# Redesigning a minibinder against a MafI family immunity protein

The target is a MafI family immunity protein from Deinococcus, or possibly one domain of it. The binding site is mostly helical and rich in acidic side chains, with a few hydrophobic ones among them. A 91-residue minibinder meets it with its first two helices.

None of these binders was made or tested, and every structure and binding effect is a prediction.

Target sequence: MNPTEQIRALADSVDGRGQALGSGSARELVDDWLDNGEPELALEHLADAIVEDDVLISPEDFDLFEAIALELGNSERVISAYLQSLVD

Starting binder: DALREDLREALDLRRRGLGVVERTGSEKTKRNYESFIRFTARRMAREYGIDPDKLEEVFRELADAGRLPRNEEEFREVYREVLRLRREYQQ

Co-folded model of the target and the binder:
């Protein structure tokens, strides 16, 4: 599965927990960037939005963040202690 | 220097994101882009000990003026300004 498809799946999973991002849905946030060929930007923005709004994520979501960030090469920008603290 | 590399990548992504805003002409994408600028500038300010309002202003002014760096020389000018802000904040 390519990074674009993985990020859409991740965003859907985040939305599926029933918590609101301040900007709306996680899927709508990432689709703006993904439809324009910017998966690195999409993943970083999603992680930043989760942190800003203190949205809880599953351990599976966090593992997917790590896997995608490794593939894209932006782990240092995406993965943070704060993001990890939001794992429920 | 971790700040230098993080800043380089952050500004490159902001330049690419601005390109998406311009290409699409989308007000929704522009608002998303503005939140992206704010979140990253404030995260980096916290991580590296910089005034979050001033760092956000730097990122926003570069984006608004079309001066997000495209090469090493332009990047180094921004990096020096960010280092100055860090020194001021930590005094």
């Amino acid at each position: 599965m390519n990074p674009t498809e993985q990020i859409r799946a991740l965003a859907d999973s985040v939305d599926g927990r029933g918590q609101a991002l301040g900007s709306g849905s996680a899927r709508e946030l990432v689709d703006d960037w993904l439809d324009n060929g910017e998966p690195e930007l999409a993943l970083e923005h999603l992680a930043d939005a989760i942190v800003e709004d203190d949205v809880l994520i599953s351990p599976e979501d966090f593992d997917l963040f790590e896997a995608i960030a490794l593939e894209l090469g932006n782990s240092e920008r995406v993965i943070s202690a704060y993001l990890q603290s939001l794992v429920d | 220097d971790a700040l230098r590399e993080d800043l380089r990548e952050a500004l490159d992504l902001r330049r690419r994101g601005l390109g998406v805003v311009e290409r699409t002409g989308s007000e929704k994408t522009k608002r998303n882009y503005e939140s992206f600028i704010r979140f990253t500038a404030r995260r980096m300010a916290r991580e590296y000990g910089i005034d979050p309002d001033k760092l956000e202003e730097v990122f926003r002014e570069l984006a608004d003026a079309g001066r997000l760096p495209r090469n090493e020389e332009e990047f180094r000018e921004v990096y020096r300004e960010v280092l100055r802000l860090r020194r001021e904040y930590q005094q």

## Step 1: phenylalanine 36 to lysine, arginine 43 to lysine

Predicted affinity falls. On the binder's second helix, Lys36 gains salt bridges to target Glu44 and Asp48 but gives up the phenylalanine's packing on Leu41. Binder Lys43 loses the arginine's bridges to those same acids, so the charge pairing has merely moved, apparently at the cost of hydrophobic contact.

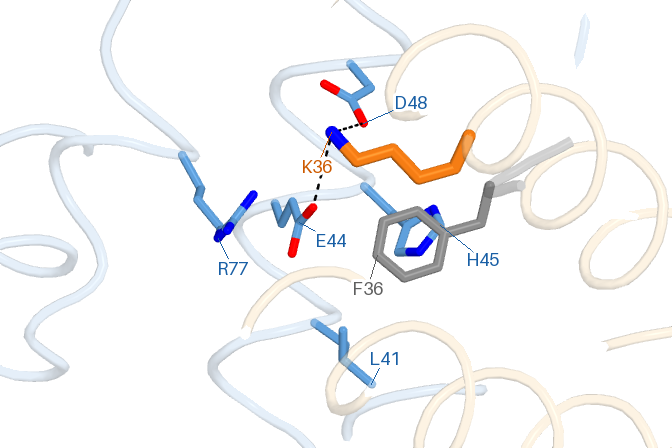
Phenylalanine 36 to lysine near target Leu41, Glu44 and Asp48, with the old side chain gray, the new one orange and target residues blue. Throughout, dashed lines are the polar contacts of just the one model drawn; some don't hold up in repeat predictions, and the text doesn't count them.

## Step 2: glutamate 9 to alanine, arginine 16 to tyrosine

These first-helix changes are expected to hurt badly. Binder Ala9 still rests against target Arg77, but Tyr16 finds no lasting partner where the arginine paired with target Glu38 and Glu40. Losing that positive charge is the likelier cause.

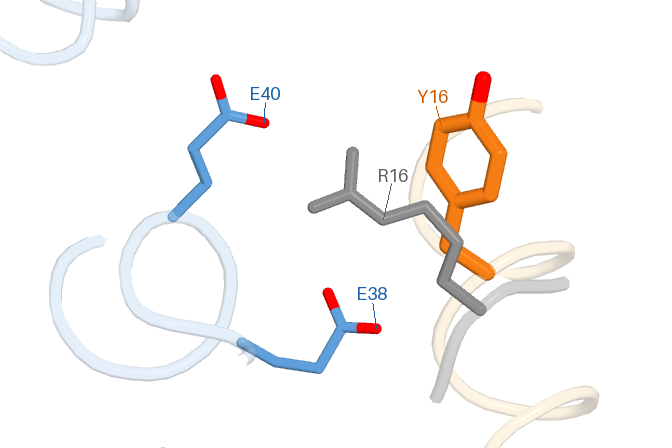
Arginine 16 to tyrosine beside target Glu38 and Glu40.

## Step 3: glycine 17 to aspartate, valine 20 to glutamine, asparagine 32 to tyrosine, phenylalanine 39 to arginine

Predicted affinity falls sharply, and the binder cannot be placed reliably. Three of the replaced residues lay against target Trp33 or Asp32, and the fourth covered His45 and Ala49. No single change can be blamed.

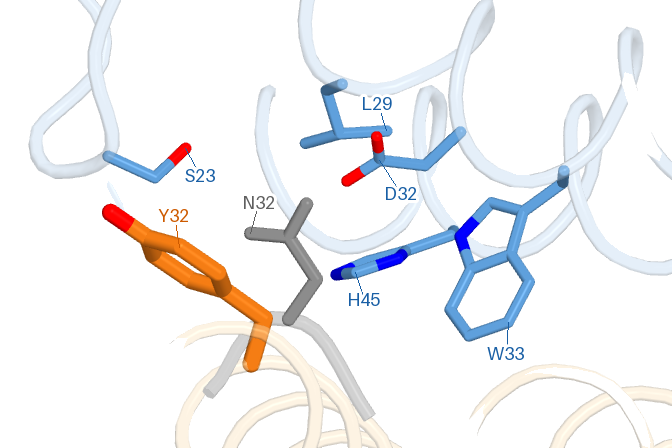
Asparagine 32 to tyrosine, laid onto the earlier pose, near target Asp32 and Trp33.

## Step 4: glycine 17 to phenylalanine, threonine 29 to lysine

This pair is expected to hurt severely, leaving no dependable binding position. Binder Gly17 grazed target Trp33 and Leu41, while Thr29 brushed Asp32 and Trp33. There may be no room for a ring where the glycine sat.

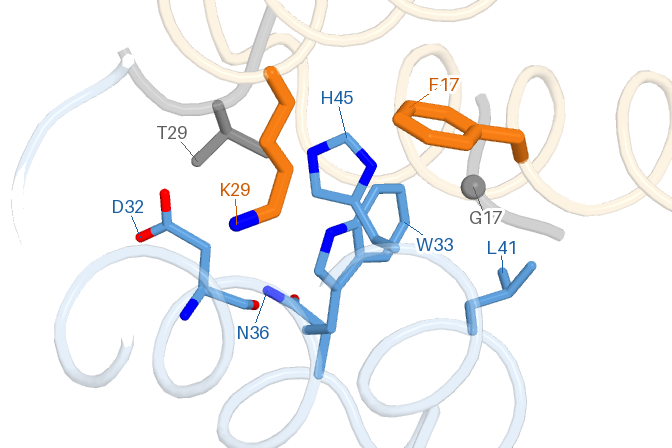
Threonine 29 to lysine and glycine 17 to phenylalanine, with target Asp32, Trp33 and Leu41.

## Step 5: glycine 17 to phenylalanine, phenylalanine 36 to tryptophan

Predicted affinity falls steeply, with the docking again uncertain. Both changes add bulk beside target Leu41, which could wedge the surfaces apart.

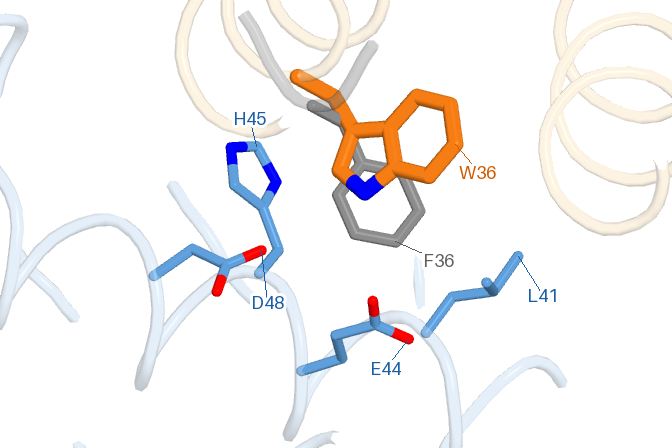
Phenylalanine 36 to tryptophan near target Leu41, Glu44 and His45.

## Step 6: arginine 16 to leucine, glycine 17 to methionine

The changes are expected to hurt greatly, and no convincing complex emerges. Leucine cannot form salt bridges with target Glu38 and Glu40, and even a flexible methionine may crowd Trp33 and Leu41.

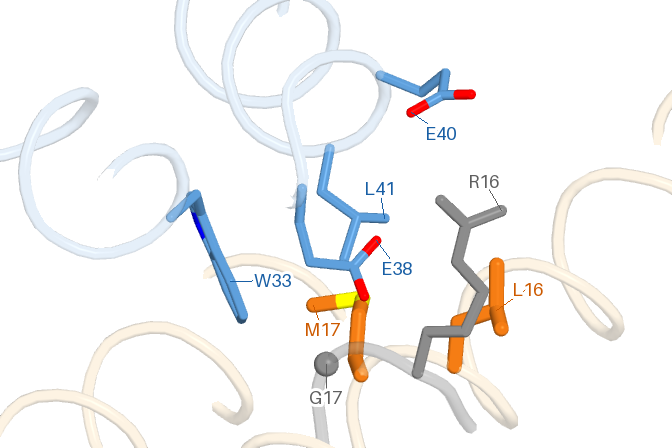
Arginine 16 to leucine and glycine 17 to methionine, with target Trp33, Glu38, Glu40 and Leu41.

## Step 7: threonine 29 to arginine, asparagine 32 to aspartate, tyrosine 33 to phenylalanine, serine 35 to asparagine

Predicted affinity falls a long way, with no trustworthy placement. The binder's Asn32 had hydrogen-bonded to the target's Asp32, so the new aspartate might repel its former partner. The other changes, facing target Trp33 and His45, could also contribute.

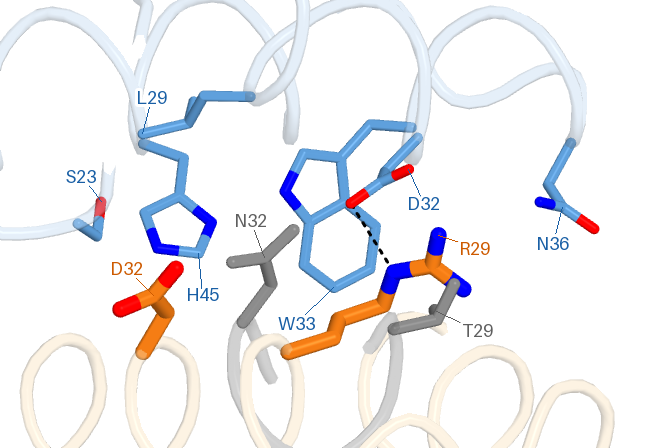
Asparagine 32 to aspartate and threonine 29 to arginine near target Asp32 and Trp33.

## Step 8: arginine 14 to lysine, arginine 23 to tyrosine

Predicted affinity falls heavily, and the binder docks differently. Its Arg14 had paired with target Glu44, and its Arg23 had skimmed Asn36. Neither replacement holds on to the target, even though lysine preserves the charge.

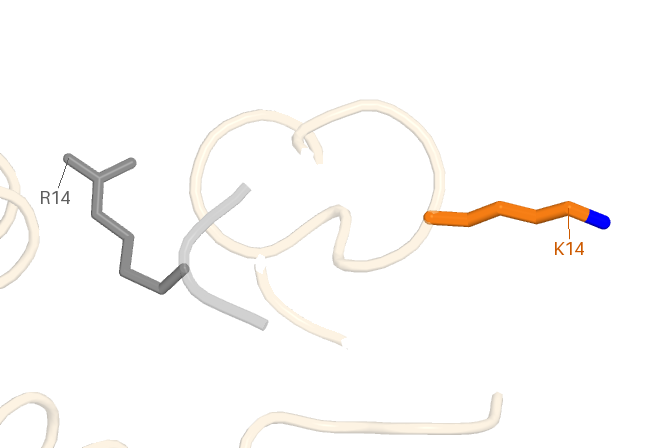
Arginine 14 to lysine, with the old binder laid onto the new pose and no target residue close enough to draw.

## Step 9: aspartate 6 to tyrosine, glutamate 9 to aspartate, arginine 16 to histidine, arginine 46 to methionine

Together these are expected to hurt. The salt bridge to target Arg77 passes from binder position 6 to Asp9, and binder Met46 gains packing on target Tyr82. But binder His16 loses the bridges to target Glu38 and Glu40, which may outweigh that gain.

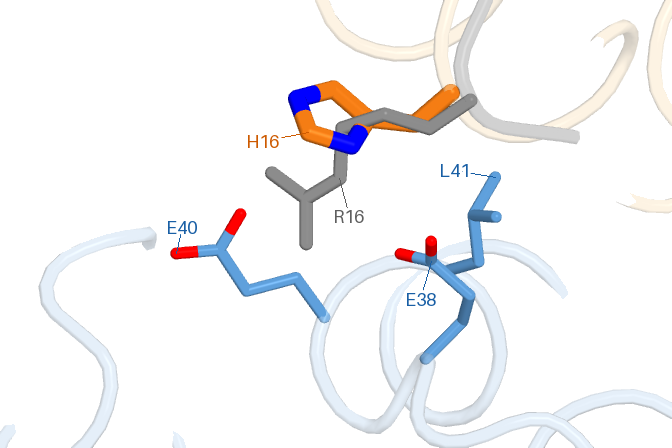
Arginine 16 to histidine near target Glu38, Glu40 and Leu41.

## Step 10: alanine 10 to serine, phenylalanine 39 to histidine

Predicted affinity rises, making this the best design so far. Binder His39 keeps the ring's packing on target His45, Asp48, Ala49 and Glu52 and adds a hydrogen bond to Glu52. That bond may contribute, but binder Ser10 arrives with it, dropping a faint contact with target Arg77.

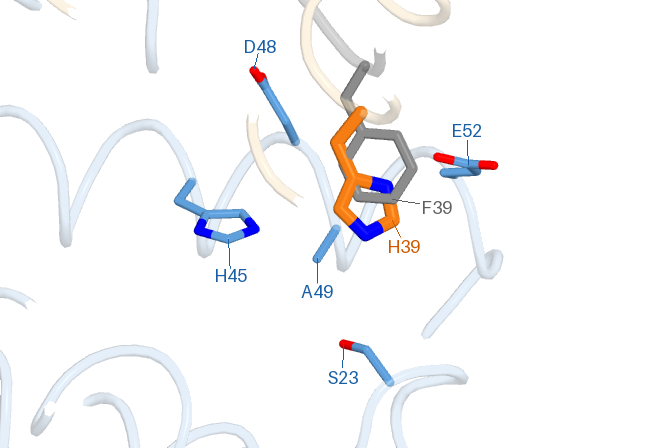
Phenylalanine 39 to histidine among target His45, Asp48, Ala49 and Glu52.

## Step 11: glutamate 9 to aspartate, leucine 13 to alanine

Predicted affinity falls. Binder Leu13 now packs on target Leu41 and Glu44, which alanine can hardly reach. Binder Asp9 loses the salt bridge that glutamate had by now formed with target Arg77, and sits near the like-charged Glu76. Poorer packing and repulsion are both plausible causes.

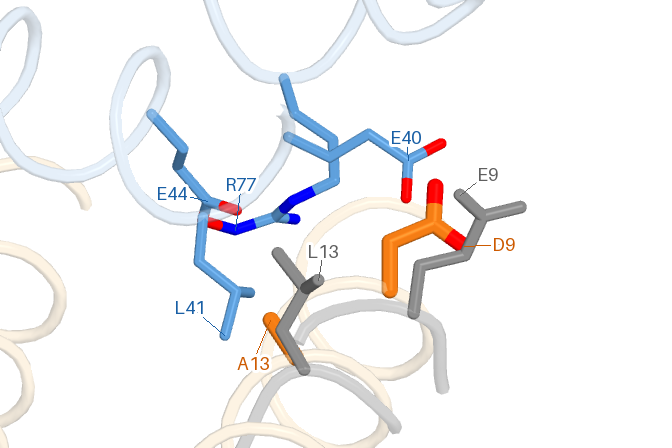
Leucine 13 to alanine and glutamate 9 to aspartate, with target Leu41, Glu44 and Arg77.

## Step 12: serine 35 to glycine, arginine 42 to histidine

This combination is expected to hurt. Binder Gly35 loses the hydrogen bond to target His45, and glycine can loosen a helix. Binder His42 still reaches target Glu52, but with a hydrogen bond in place of a salt bridge.

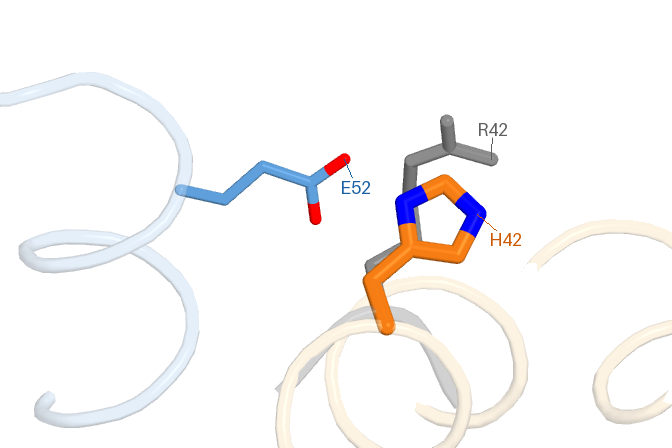
Arginine 42 to histidine beside target Glu52.

## Step 13: glutamate 9 to glycine

Predicted affinity rises, and the glycine stays. The binder gives up a salt bridge to target Arg77, while its Asp6 gains packing on that arginine and its Thr29 on Trp33. The helices may settle more closely, though the contacts do not clearly explain the gain.

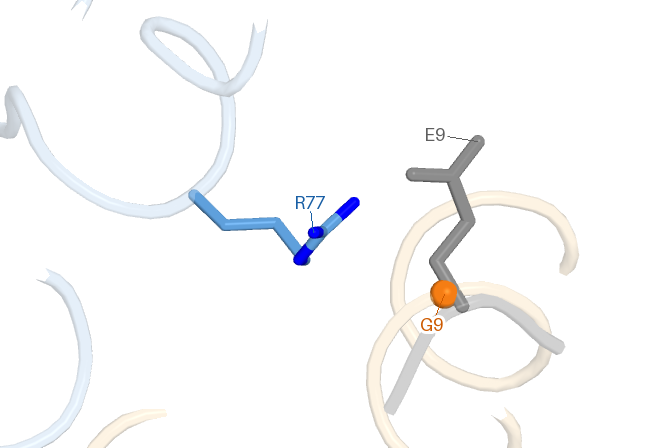
Glutamate 9 to glycine beside target Arg77.

## Step 14: valine 20 to threonine

This single change is expected to hurt badly. Binder Thr20 packs on target Trp33 and Asn36 just as valine did, although a distant salt bridge from binder Arg43 to target Glu44 disappears. Threonine swaps a methyl for a hydroxyl, suggesting that this spot against the tryptophan needs a nonpolar surface.

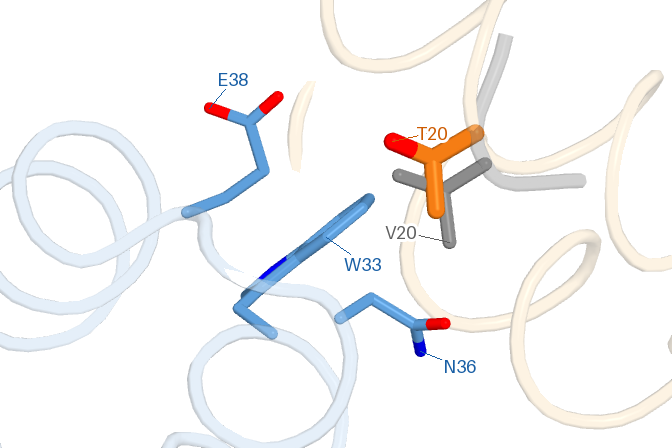
Valine 20 to threonine near target Trp33, Asn36 and Glu38.

## Step 15: arginine 16 to tyrosine, glycine 17 to aspartate, phenylalanine 36 to glutamate, histidine 39 to arginine

Predicted affinity falls drastically, and the binder's position becomes uncertain. The changes remove the charge facing target Glu38 and Glu40 and put two acids near Leu41, on an already negative surface. Their separate effects cannot be untangled.

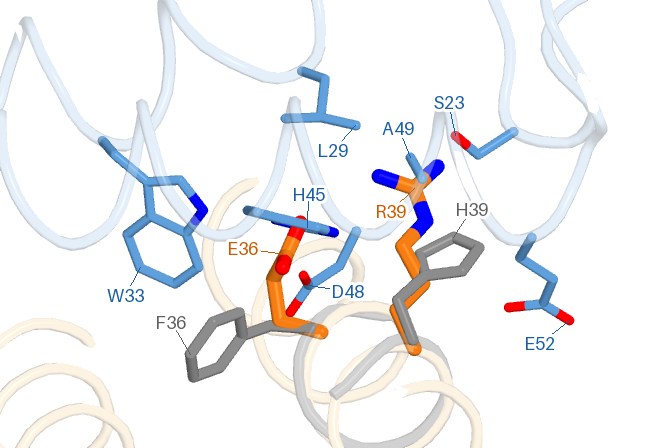
Histidine 39 to arginine and phenylalanine 36 to glutamate, laid onto the earlier pose, with target His45, Asp48 and Glu52.

## Step 16: threonine 29 to methionine, histidine 39 to leucine

The pair is expected to help, and both changes carry forward. Binder Met29 packs on target Asp32 and Trp33, while Leu39 covers Asp48, Ala49 and Glu52. Each gives up a hydrogen bond, so the histidine's bond to Glu52 appears dispensable. Nonpolar packing may matter more here.

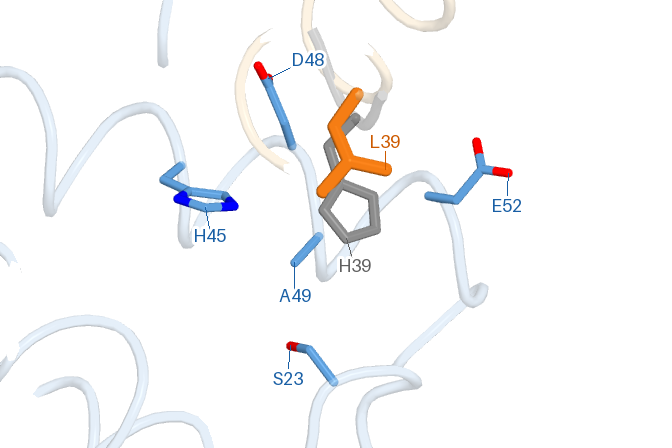
Histidine 39 to leucine near target Asp48, Ala49 and Glu52.

## Step 17: valine 20 to isoleucine, asparagine 32 to alanine, serine 35 to aspartate, arginine 42 to lysine

Predicted affinity rises, and all four join the best design so far. Binder Ile20 extends its packing to target Glu38, and Ala32 trades a hydrogen bond to target Asp32 for contact with Trp33. Binder Asp35 hydrogen-bonds to target Ser23 as well as His45, while Lys42 touches Glu52 without the former salt bridge. Better coverage around Trp33 may help, but the credit cannot be divided.

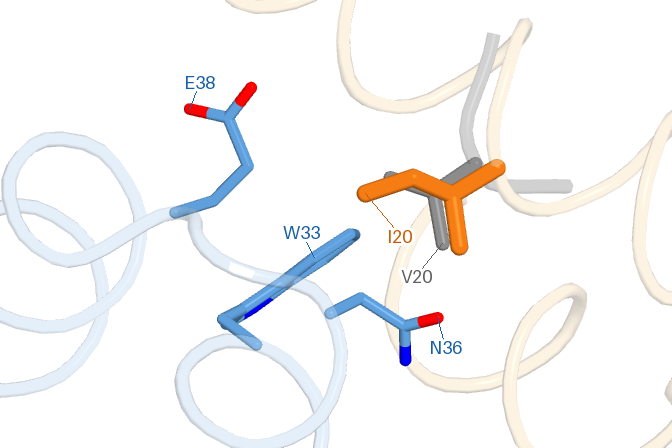
Valine 20 to isoleucine against target Trp33, Asn36 and Glu38.

## Step 18: glutamate 34 to methionine, glycine 66 to proline

Predicted affinity is essentially unchanged, and neither change is kept. These binder positions, in the second helix and a loop, make no lasting target contact before or after.

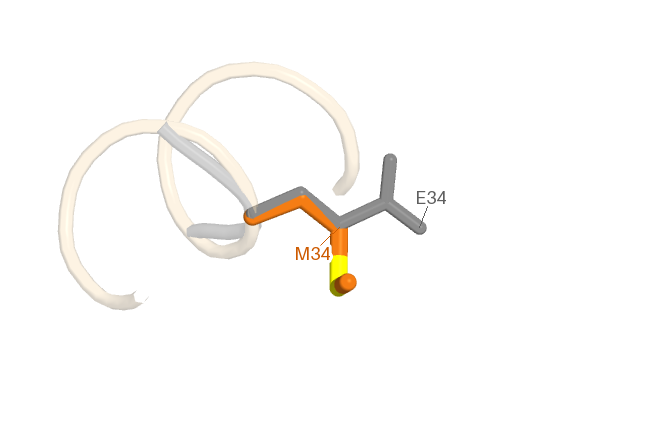
Glutamate 34 to methionine, with no target residue close enough to draw.

## Step 19: glycine 19 to glutamate, glutamate 56 to arginine

These changes are expected to hurt. Neither position, in the binder's first and third helices, engages the target. Binder Ala32 loses its packing on target Trp33 and the salt bridges to Glu52 rearrange, but the contacts offer no clear cause.

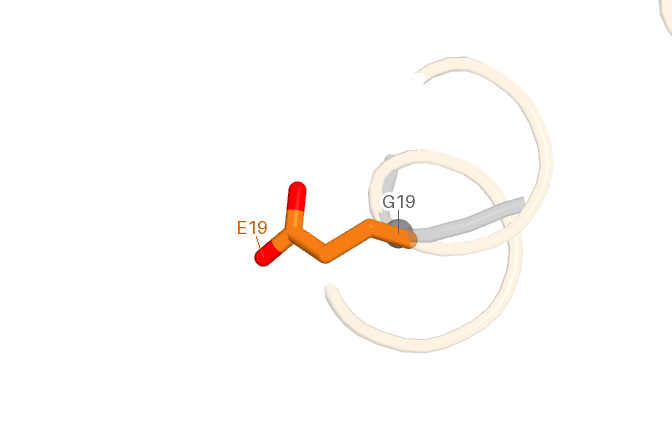
Glycine 19 to glutamate, with no target residue close enough to draw.

## The final design

The best design overall comes from step 17, with a confidently modelled interface and predicted affinity far above the start. It carries Gly9, Ser10, Ile20, Met29, Ala32, Asp35, Leu39 and Lys42.

Final binder: DALREDLRGSLDLRRRGLGIVERTGSEKMKRAYEDFIRLTAKRMAREYGIDPDKLEEVFRELADAGRLPRNEEEFREVYREVLRLRREYQQ

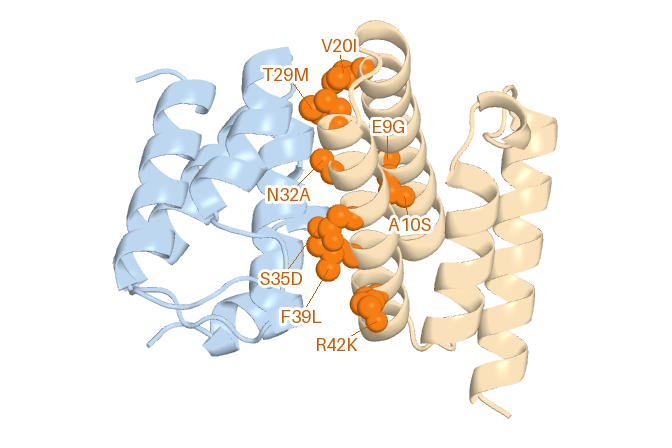
The final complex, with the target pale blue, the binder pale orange and the changed side chains as orange spheres.

## What this target wants from a binder

The predictions favor nonpolar packing flanked by positive charge. Binder Ile20, Met29 and Ala32 surround target Trp33. Binder Leu13 and Phe36 cover target Leu41 and Glu44, and Leu39 lies over Ala49.

For the target's acids, the favored design uses binder Arg16 against Glu38 and Glu40, Lys28 against Asp32, Arg43 against Glu44 and Asp48, and Arg46 against Glu52. Binder Asp35 supplies hydrogen bonds to target Ser23 and His45. Near target Arg77, the predictions prefer glycine to glutamate at binder position 9.

The clearest thing to avoid is a polar side chain at binder position 20, where threonine alone is predicted to be very costly. Every variant replacing binder Arg16, Gly17 or Phe36 also fares worse, though always alongside other changes. The predictions therefore favor keeping position 16 positive, position 17 tiny and position 36 a phenylalanine.